A phenylalanine on one strand of the target, a cyclic nucleotide-binding domain-containing protein from Spirochaetales, gave this site its character: it offered the binder both an aromatic ring to lean against and a backbone to pair with.

Target sequence: MEHSQEIIDKLVHLEIFSDFNSSNEEHRRLLKEVCQLLEPQSYNSGDVIIKEGDTGDTLYILYEGTVQIRRNTPSNDQFAVVNLTTEQNVFFGEVALIDRDTRSASVIAIENCKVLKLDGSRFKELCDKEPVLGYHVMYRISRRIASALRRSNKEMMTLYEALLDEI

Starting minibinder, 84 residues: GVEKNIEYLERVLARAAVAAGREGGGFSLYDAVSSPLVIFAILVLDAIRSYMKKHPKLSEETAKLFNKTLRKTAKLLEKFIAEN

Predicted starting complex, target first:
Amino acid sequence: MEHSQEIIDKLVHLEIFSDFNSSNEEHRRLLKEVCQLLEPQSYNSGDVIIKEGDTGDTLYILYEGTVQIRRNTPSNDQFAVVNLTTEQNVFFGEVALIDRDTRSASVIAIENCKVLKLDGSRFKELCDKEPVLGYHVMYRISRRIASALRRSNKEMMTLYEALLDEI
Amino acid sequence: GVEKNIEYLERVLARAAVAAGREGGGFSLYDAVSSPLVIFAILVLDAIRSYMKKHPKLSEETAKLFNKTLRKTAKLLEKFIAEN
């Protein structure tokens, strides 16, 4: 019960659940249904949580510890991009909620970590039963994808202009 | 020289990845690592470090090229951070 409320409070700080308010009784009911699908898992320092290039059907929410984000490079090394803690309200693999996700980066535990796992197939089943939950989550995921596309287009033009300045 | 500019770009890159991932609240890994500017900076660093591994002594001309590339890439990321 106290554990459930703590997890619900964590969920509403993730953008994909940001349409839900933990003080609203119906929203709390829906978020409790999501909590029932969450499976905790622990990782030791050095464990690979997600490997770039693998396909997955699970969303992860960082609950405790520090993870390092790595990208593969053409030199066949891994580049350590950034370290993240729970202070950033980290989630990864959210594309798995709408389709099978080819992972865009590796996520490595760099200390003992705890995550909450949400299976994409089970989540889709819940959304079939609770279309209000499904609508709001899918709407937020769609908005993030649209924003990422607009940002990508702008950044590509920035890089193109930088290239022209060198010619 | 070149190593100090590499280290600076690496720090700015981490900040840019955080900025990219925070759009809309909470941190999304997908948003952070899908940024073309973040990807470009990673590729610049990978290319320069790979070259230096094969060529331990850099000519003055090559060092100037690397420093220019590193500084310009860092400025692109700094502008991105400031705008987001």

All structures and outcomes here were computed rather than measured, with effects on binding inferred from how favorable each modelled interface appeared.

That phenylalanine, target Phe91, paired with the backbone of binder Phe27 and Leu29. Elsewhere the binder's helices met the target strands bearing Arg71 and Phe79 and the helical stretch from Arg144 to Glu166. Each variant was made from the best design so far, the current lead, and compared with it.

The mutation p.Asp31Arg was predicted to leave binding about the same and was not kept. In binder helix 2, Asp31 had formed a salt bridge with target Arg144, whereas arginine put positive charge beside target Arg144 and Arg151. Arg144 gained a salt bridge to binder Glu23 and a hydrogen bond to binder Ser28, which may have compensated.

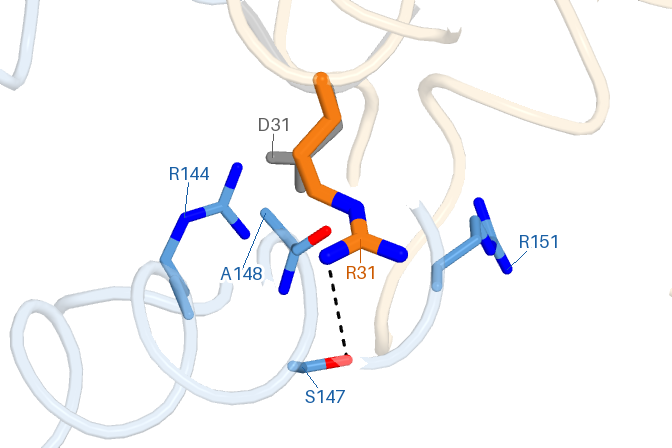
The p.Asp31Arg site near target Arg144 and Arg151, with the old side chain gray, the new one orange and target residues blue. Throughout, dashed lines are the polar contacts of just the one model drawn; the text follows the consensus of the predictions, so the two can differ.

Together, p.Ile39Tyr/p.Asp46Ser in helix 3 were predicted to weaken binding, so the current lead stood. Tyrosine rested against target Arg71, which isoleucine had only grazed. Serine still touched target Thr73 but lacked the aspartate's hydrogen bonds to Thr73 and Ser75. That loss was a plausible cause, although the pair did not isolate it.

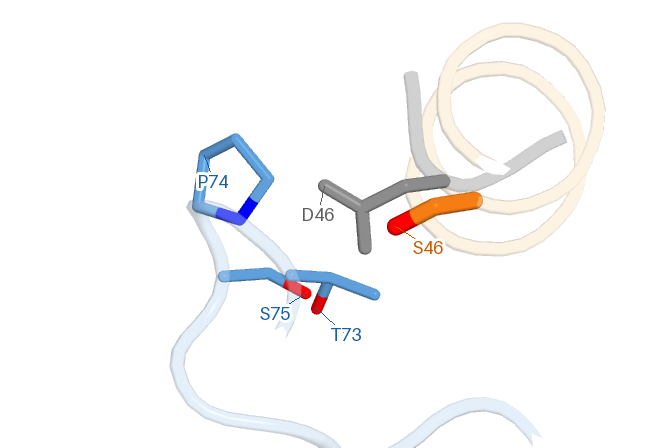
The p.Asp46Ser mutation beside target Thr73, Pro74 and Ser75.

With p.Ile39Trp, predicted binding hardly moved. Tryptophan also lay against target Arg71, while binder Val33 lost contact with target Ala105. A large ring at position 39 apparently offered no net benefit, and isoleucine stayed.

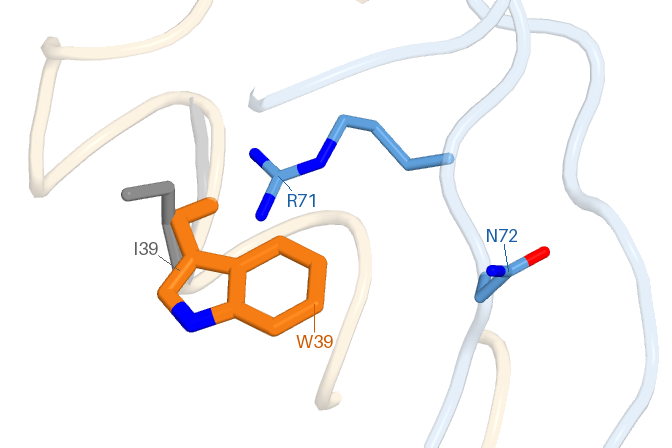
The p.Ile39Trp mutation with target Arg71 and Asn72.

The variant p.Ala14Ser/p.Gly26Ser had no clear effect on predicted binding and was set aside. In helix 1, position 14 traded nonpolar contact with target Val82 for a hydrogen bond to the Val81 backbone. In the following loop, where glycine had scarcely reached the target, Ser26 met target Leu14 and Asn89 and hydrogen-bonded to the Glu15 backbone. The effects may have been small or may have cancelled.

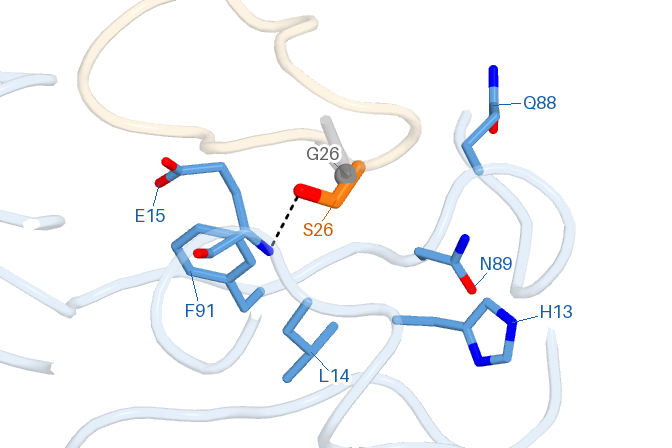
The p.Gly26Ser mutation among target Leu14, Glu15, Asn89 and Phe91.

For p.Ala14Leu/p.Ala20Gln, the prediction was greatly weakened binding, and neither helix 1 mutation was retained. Leucine touched target Val82, as alanine had. Position 20 exchanged a backbone hydrogen bond to target Arg151 for a side-chain bond to target Glu155. Larger residues may have disturbed how the helix sat, but the contacts did not explain so large a loss.

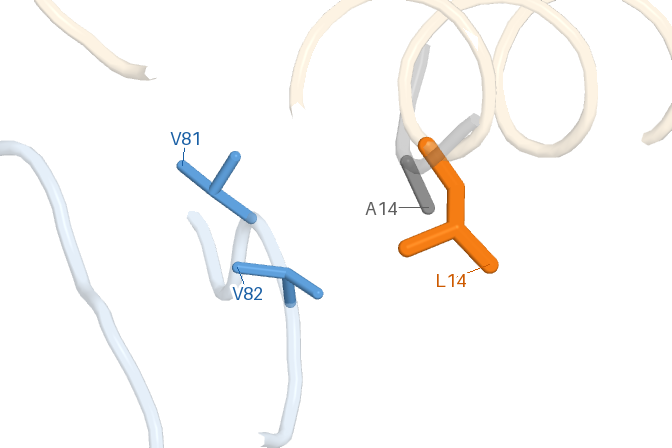
The p.Ala14Leu mutation next to target Val81 and Val82.

Binding was predicted to hold steady with p.Tyr30Ser/p.Leu45Trp, leaving the current lead in place. Tyr30 in helix 2 had made little contact, and serine there formed a hydrogen bond to target Glu94. In helix 3, tryptophan took over leucine's contact with target Phe79, so its extra bulk found no new partner.

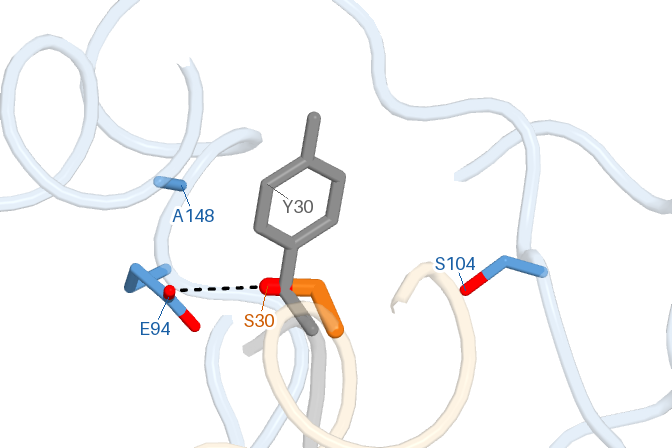
The p.Tyr30Ser mutation with target Glu94, Ser104 and Ala148.

The pair p.Gly26Ser/p.Leu29Val was predicted to strengthen binding and became the current lead. Unlike glycine, Ser26 nestled against target Leu14, Asn89 and Phe91 and bonded to the Glu15 backbone. At the start of helix 2, Val29 gave up leucine's contact with target Ala105 but kept those with Ile69 and Phe92, along with the backbone pairing to Phe91. A better fit along this strand seemed likely, though neither mutation was tested alone.

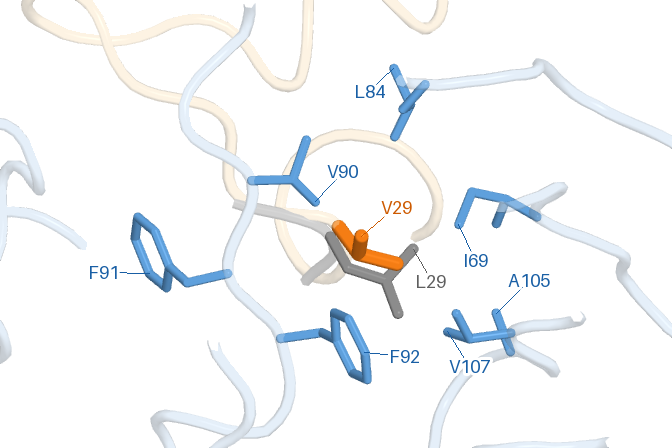
The p.Leu29Val mutation among target Ile69, Phe91, Phe92 and Ala105.

Introducing p.Tyr30Asp/p.Leu45Ile strengthened predicted binding, and both mutations were carried forward. Where tyrosine had only brushed the surface, Asp30 hydrogen-bonded to target Ser104 and the Gly93 backbone, despite the nearby negative charges of target Glu94 and Asp101. Ile45 preserved the contact with target Phe79. A compact polar residue may have suited position 30, but the gain belonged to the pair.

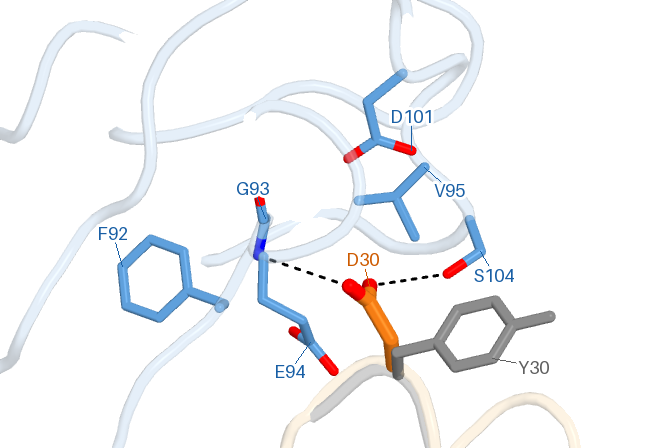
The p.Tyr30Asp mutation near target Gly93, Glu94, Asp101 and Ser104.

The variant p.Ala17Ile/p.Phe80Val was predicted to weaken binding sharply and was dropped. In helix 1, Ile17 pressed against target Val81 and Val82, which alanine had hardly reached, but binder Leu13 and Ala14 lost contacts there. In helix 4, Phe80 had lain across target Arg151 and Glu155, whereas valine only grazed Glu155. Crowding in helix 1, loss of the broad ring, or both could have been responsible.

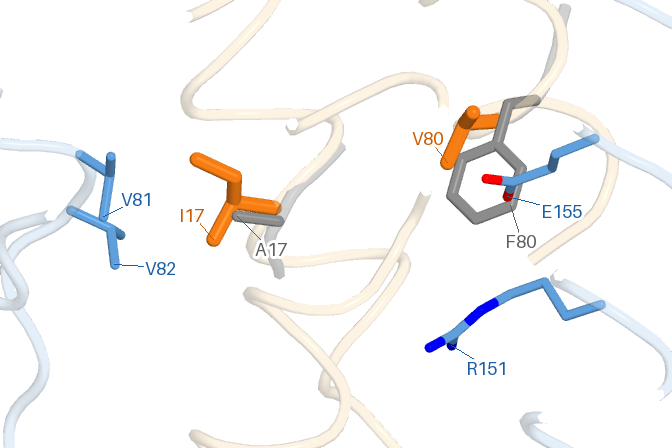
The p.Ala17Ile/p.Phe80Val mutations with target Val81, Val82, Arg151 and Glu155.

Little change in binding was predicted for p.Leu76Arg in helix 4, and leucine remained. Arginine maintained the contact with target Ala162, perhaps through the nonpolar stem of its side chain. The salt bridge from binder Lys68 to target Glu166 disappeared without evident cost.

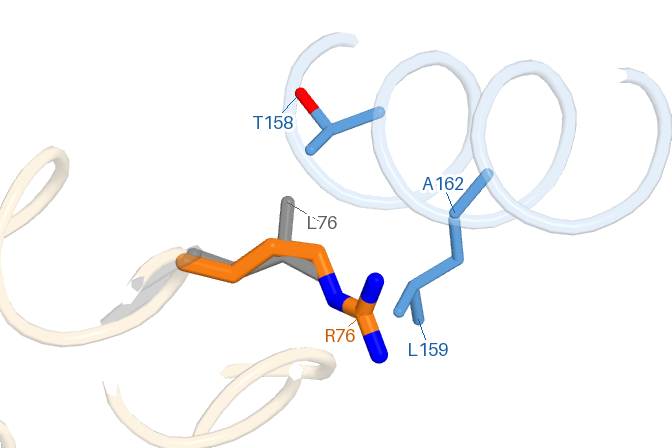
The p.Leu76Arg mutation beside target Thr158, Leu159 and Ala162.

The mutation p.Ile39Glu left predicted binding level with the current lead and was not adopted. Glutamate turned a marginal contact with target Arg71 into a salt bridge, but the backbone of binder Val33 lost its hydrogen bond to that same arginine. One polar interaction may simply have replaced another.

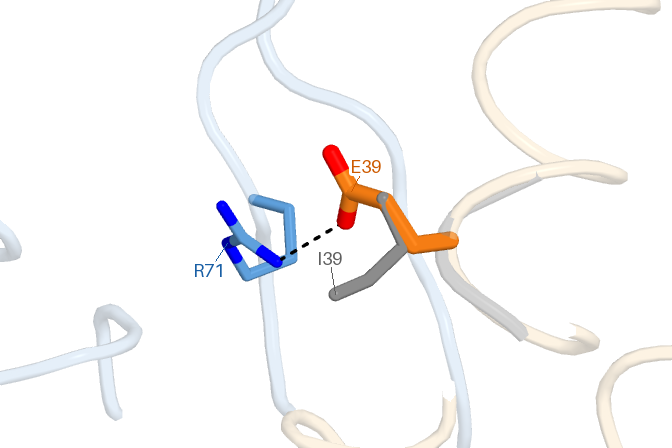
The p.Ile39Glu mutation with target Arg71.

Combining p.Asp30Gln/p.Leu76Met was predicted neither to strengthen nor to weaken binding appreciably, so the current lead stayed. Glutamine kept the bond to target Ser104, losing both the Gly93 bond and the repulsion from nearby acids. Methionine extended beyond target Ala162 to Thr158 and Leu159, yet the broader contact brought the pair no advantage.

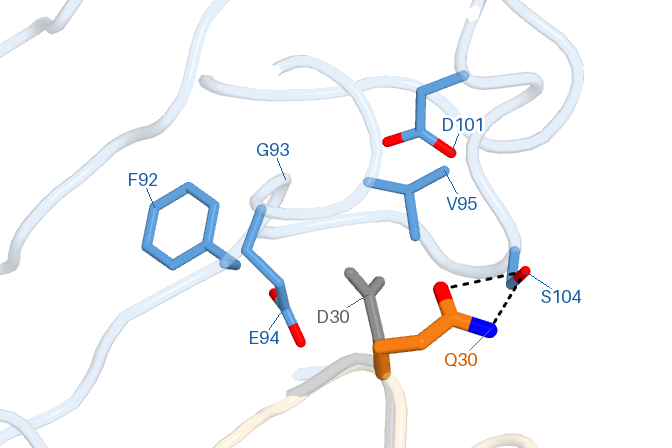
The p.Asp30Gln mutation among target Gly93, Glu94, Asp101 and Ser104.

On its own, p.Asp30Asn made no real difference to predicted binding and was passed over. Asparagine, similar in shape but uncharged, retained the hydrogen bond to target Ser104 and lost the one to Gly93. Relief from charge repulsion may have balanced that loss.

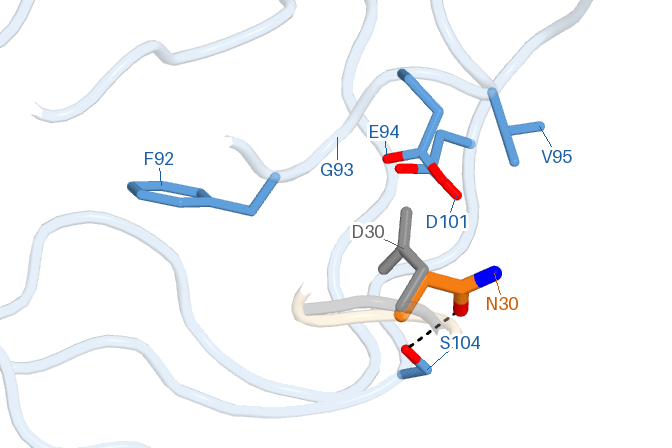
The p.Asp30Asn mutation near target Gly93 and Ser104.

Predicted binding was essentially unchanged by p.Asp30Ser, and aspartate remained. Serine bonded to target Glu94 in place of Gly93 and Ser104. This polar patch seemed to accept several hydrogen-bonding arrangements, so aspartate's particular bonds were probably not essential to the earlier gain.

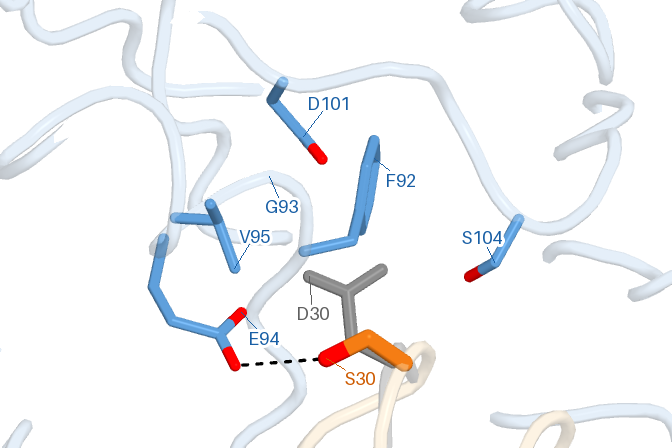
The p.Asp30Ser mutation with target Gly93, Glu94 and Ser104.

With p.Asp31Glu, binding was expected to stay much as it was, and the mutation was not kept. The longer acid preserved the salt bridge to target Arg144 and also lay against it, while remaining near the like charge of target Glu94. Extra reach appeared to add little.

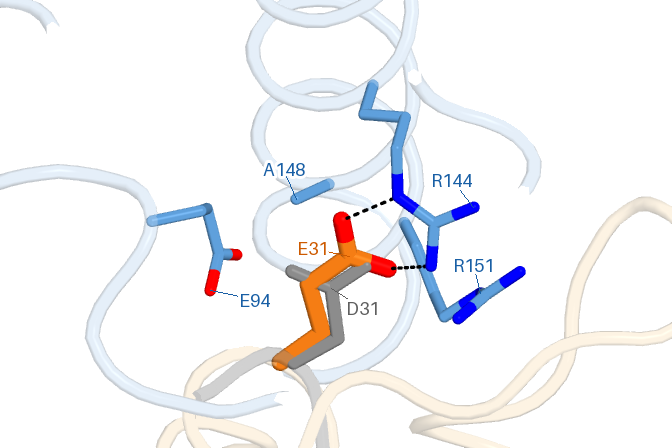
The p.Asp31Glu mutation beside target Glu94, Arg144 and Arg151.

The helix 3 mutation p.Ile42Lys was predicted to weaken binding severely and was rejected. Isoleucine had contacted both target Arg71 and Phe79, and lysine kept only Phe79. Binder Asp30 and Asp46 also lost hydrogen bonds to the target backbone, and binder Lys68 its salt bridge. A flexible, positive side chain was probably ill suited to a packing position beside an arginine.

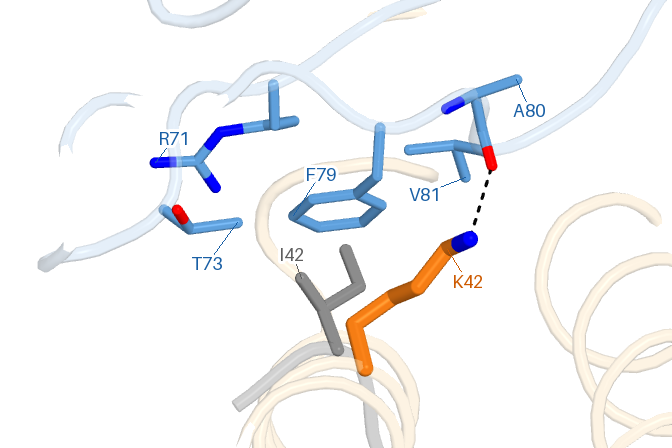
The p.Ile42Lys mutation among target Arg71, Thr73, Phe79 and Val81.

For p.Asp30Glu/p.Val33Ala, computed binding roughly matched that of the current lead, which was retained. Glutamate held the bond to target Ser104 but not that to Gly93. In helix 2, Ala33 lost valine's packing against target Arg71, Ser104 and Ala105 while keeping the backbone hydrogen bond to Arg71, suggesting that this packing was dispensable in this combination.

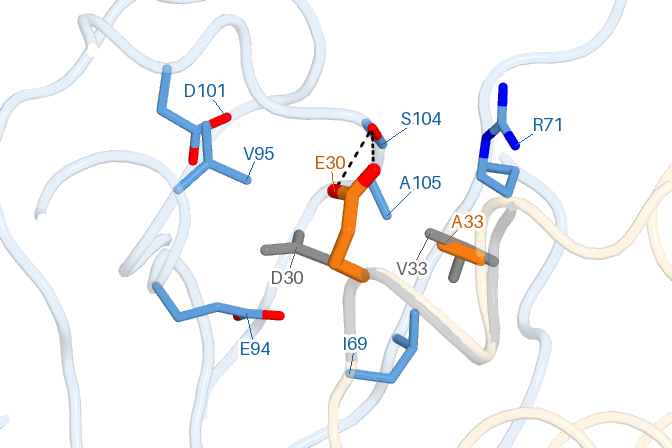
The p.Asp30Glu/p.Val33Ala mutations with target Arg71, Asp101, Ser104 and Ala105.

The loop mutation p.Phe27Val was predicted to strengthen binding and gave a new current lead. Valine surrendered the ring's contacts with target Leu84, Gln88 and Val90 but kept the backbone pairing with Gln88, Asn89 and Phe91. The backbone of binder Gly21 also gained a hydrogen bond to target Arg144. Beta-branched residues favor extended conformations, so valine may have supported the strand-like pairing better despite its smaller surface.

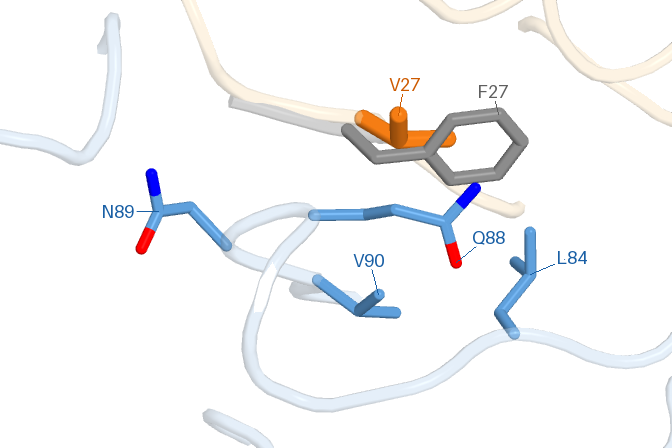
The p.Phe27Val mutation near target Leu84, Gln88, Asn89 and Val90.

The best design overall carried p.Gly26Ser/p.Phe27Val/p.Leu29Val/p.Tyr30Asp/p.Leu45Ile. It was predicted to bind far more strongly than the starting design, and its interface was modelled with confidence.

Final sequence: GVEKNIEYLERVLARAAVAAGREGGSVSVDDAVSSPLVIFAILVIDAIRSYMKKHPKLSEETAKLFNKTLRKTAKLLEKFIAEN

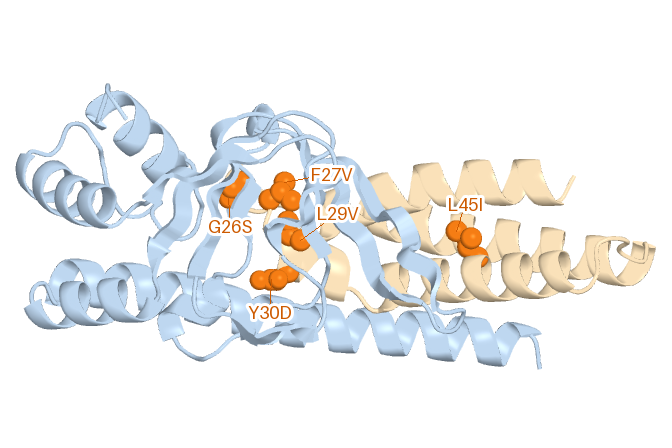
The whole final complex, with the target pale blue, the binder pale orange and the side chains that differ from the start as orange spheres.

Above all, the predictions favored a binder segment that paired its backbone with the target around Phe91 and carried compact side chains. Valine at binder position 27 was the only gain isolated by a single mutation, while Ser26 and Val29 were favored together. Asp30 arrived with Ile45, which lay against target Phe79, but other polar residues then served about equally at position 30.

Beyond that segment, the predictions favored hydrophobic isoleucine at binder position 42, against target Arg71 and Phe79. Paired mutations suggested, less firmly, keeping a hydrogen-bonding aspartate at 46 for target Thr73 and Ser75, an aromatic ring at 80 across target Arg151 and Glu155, and small residues at 14, 17 and 20. Binder positions 31, 39 and 76 tolerated varied chemistry without predicted gain. The changes to avoid were lysine at 42 and, with the same caution about pairs, bulk on the target-facing side of helix 1 and shortened side chains at 46 or 80.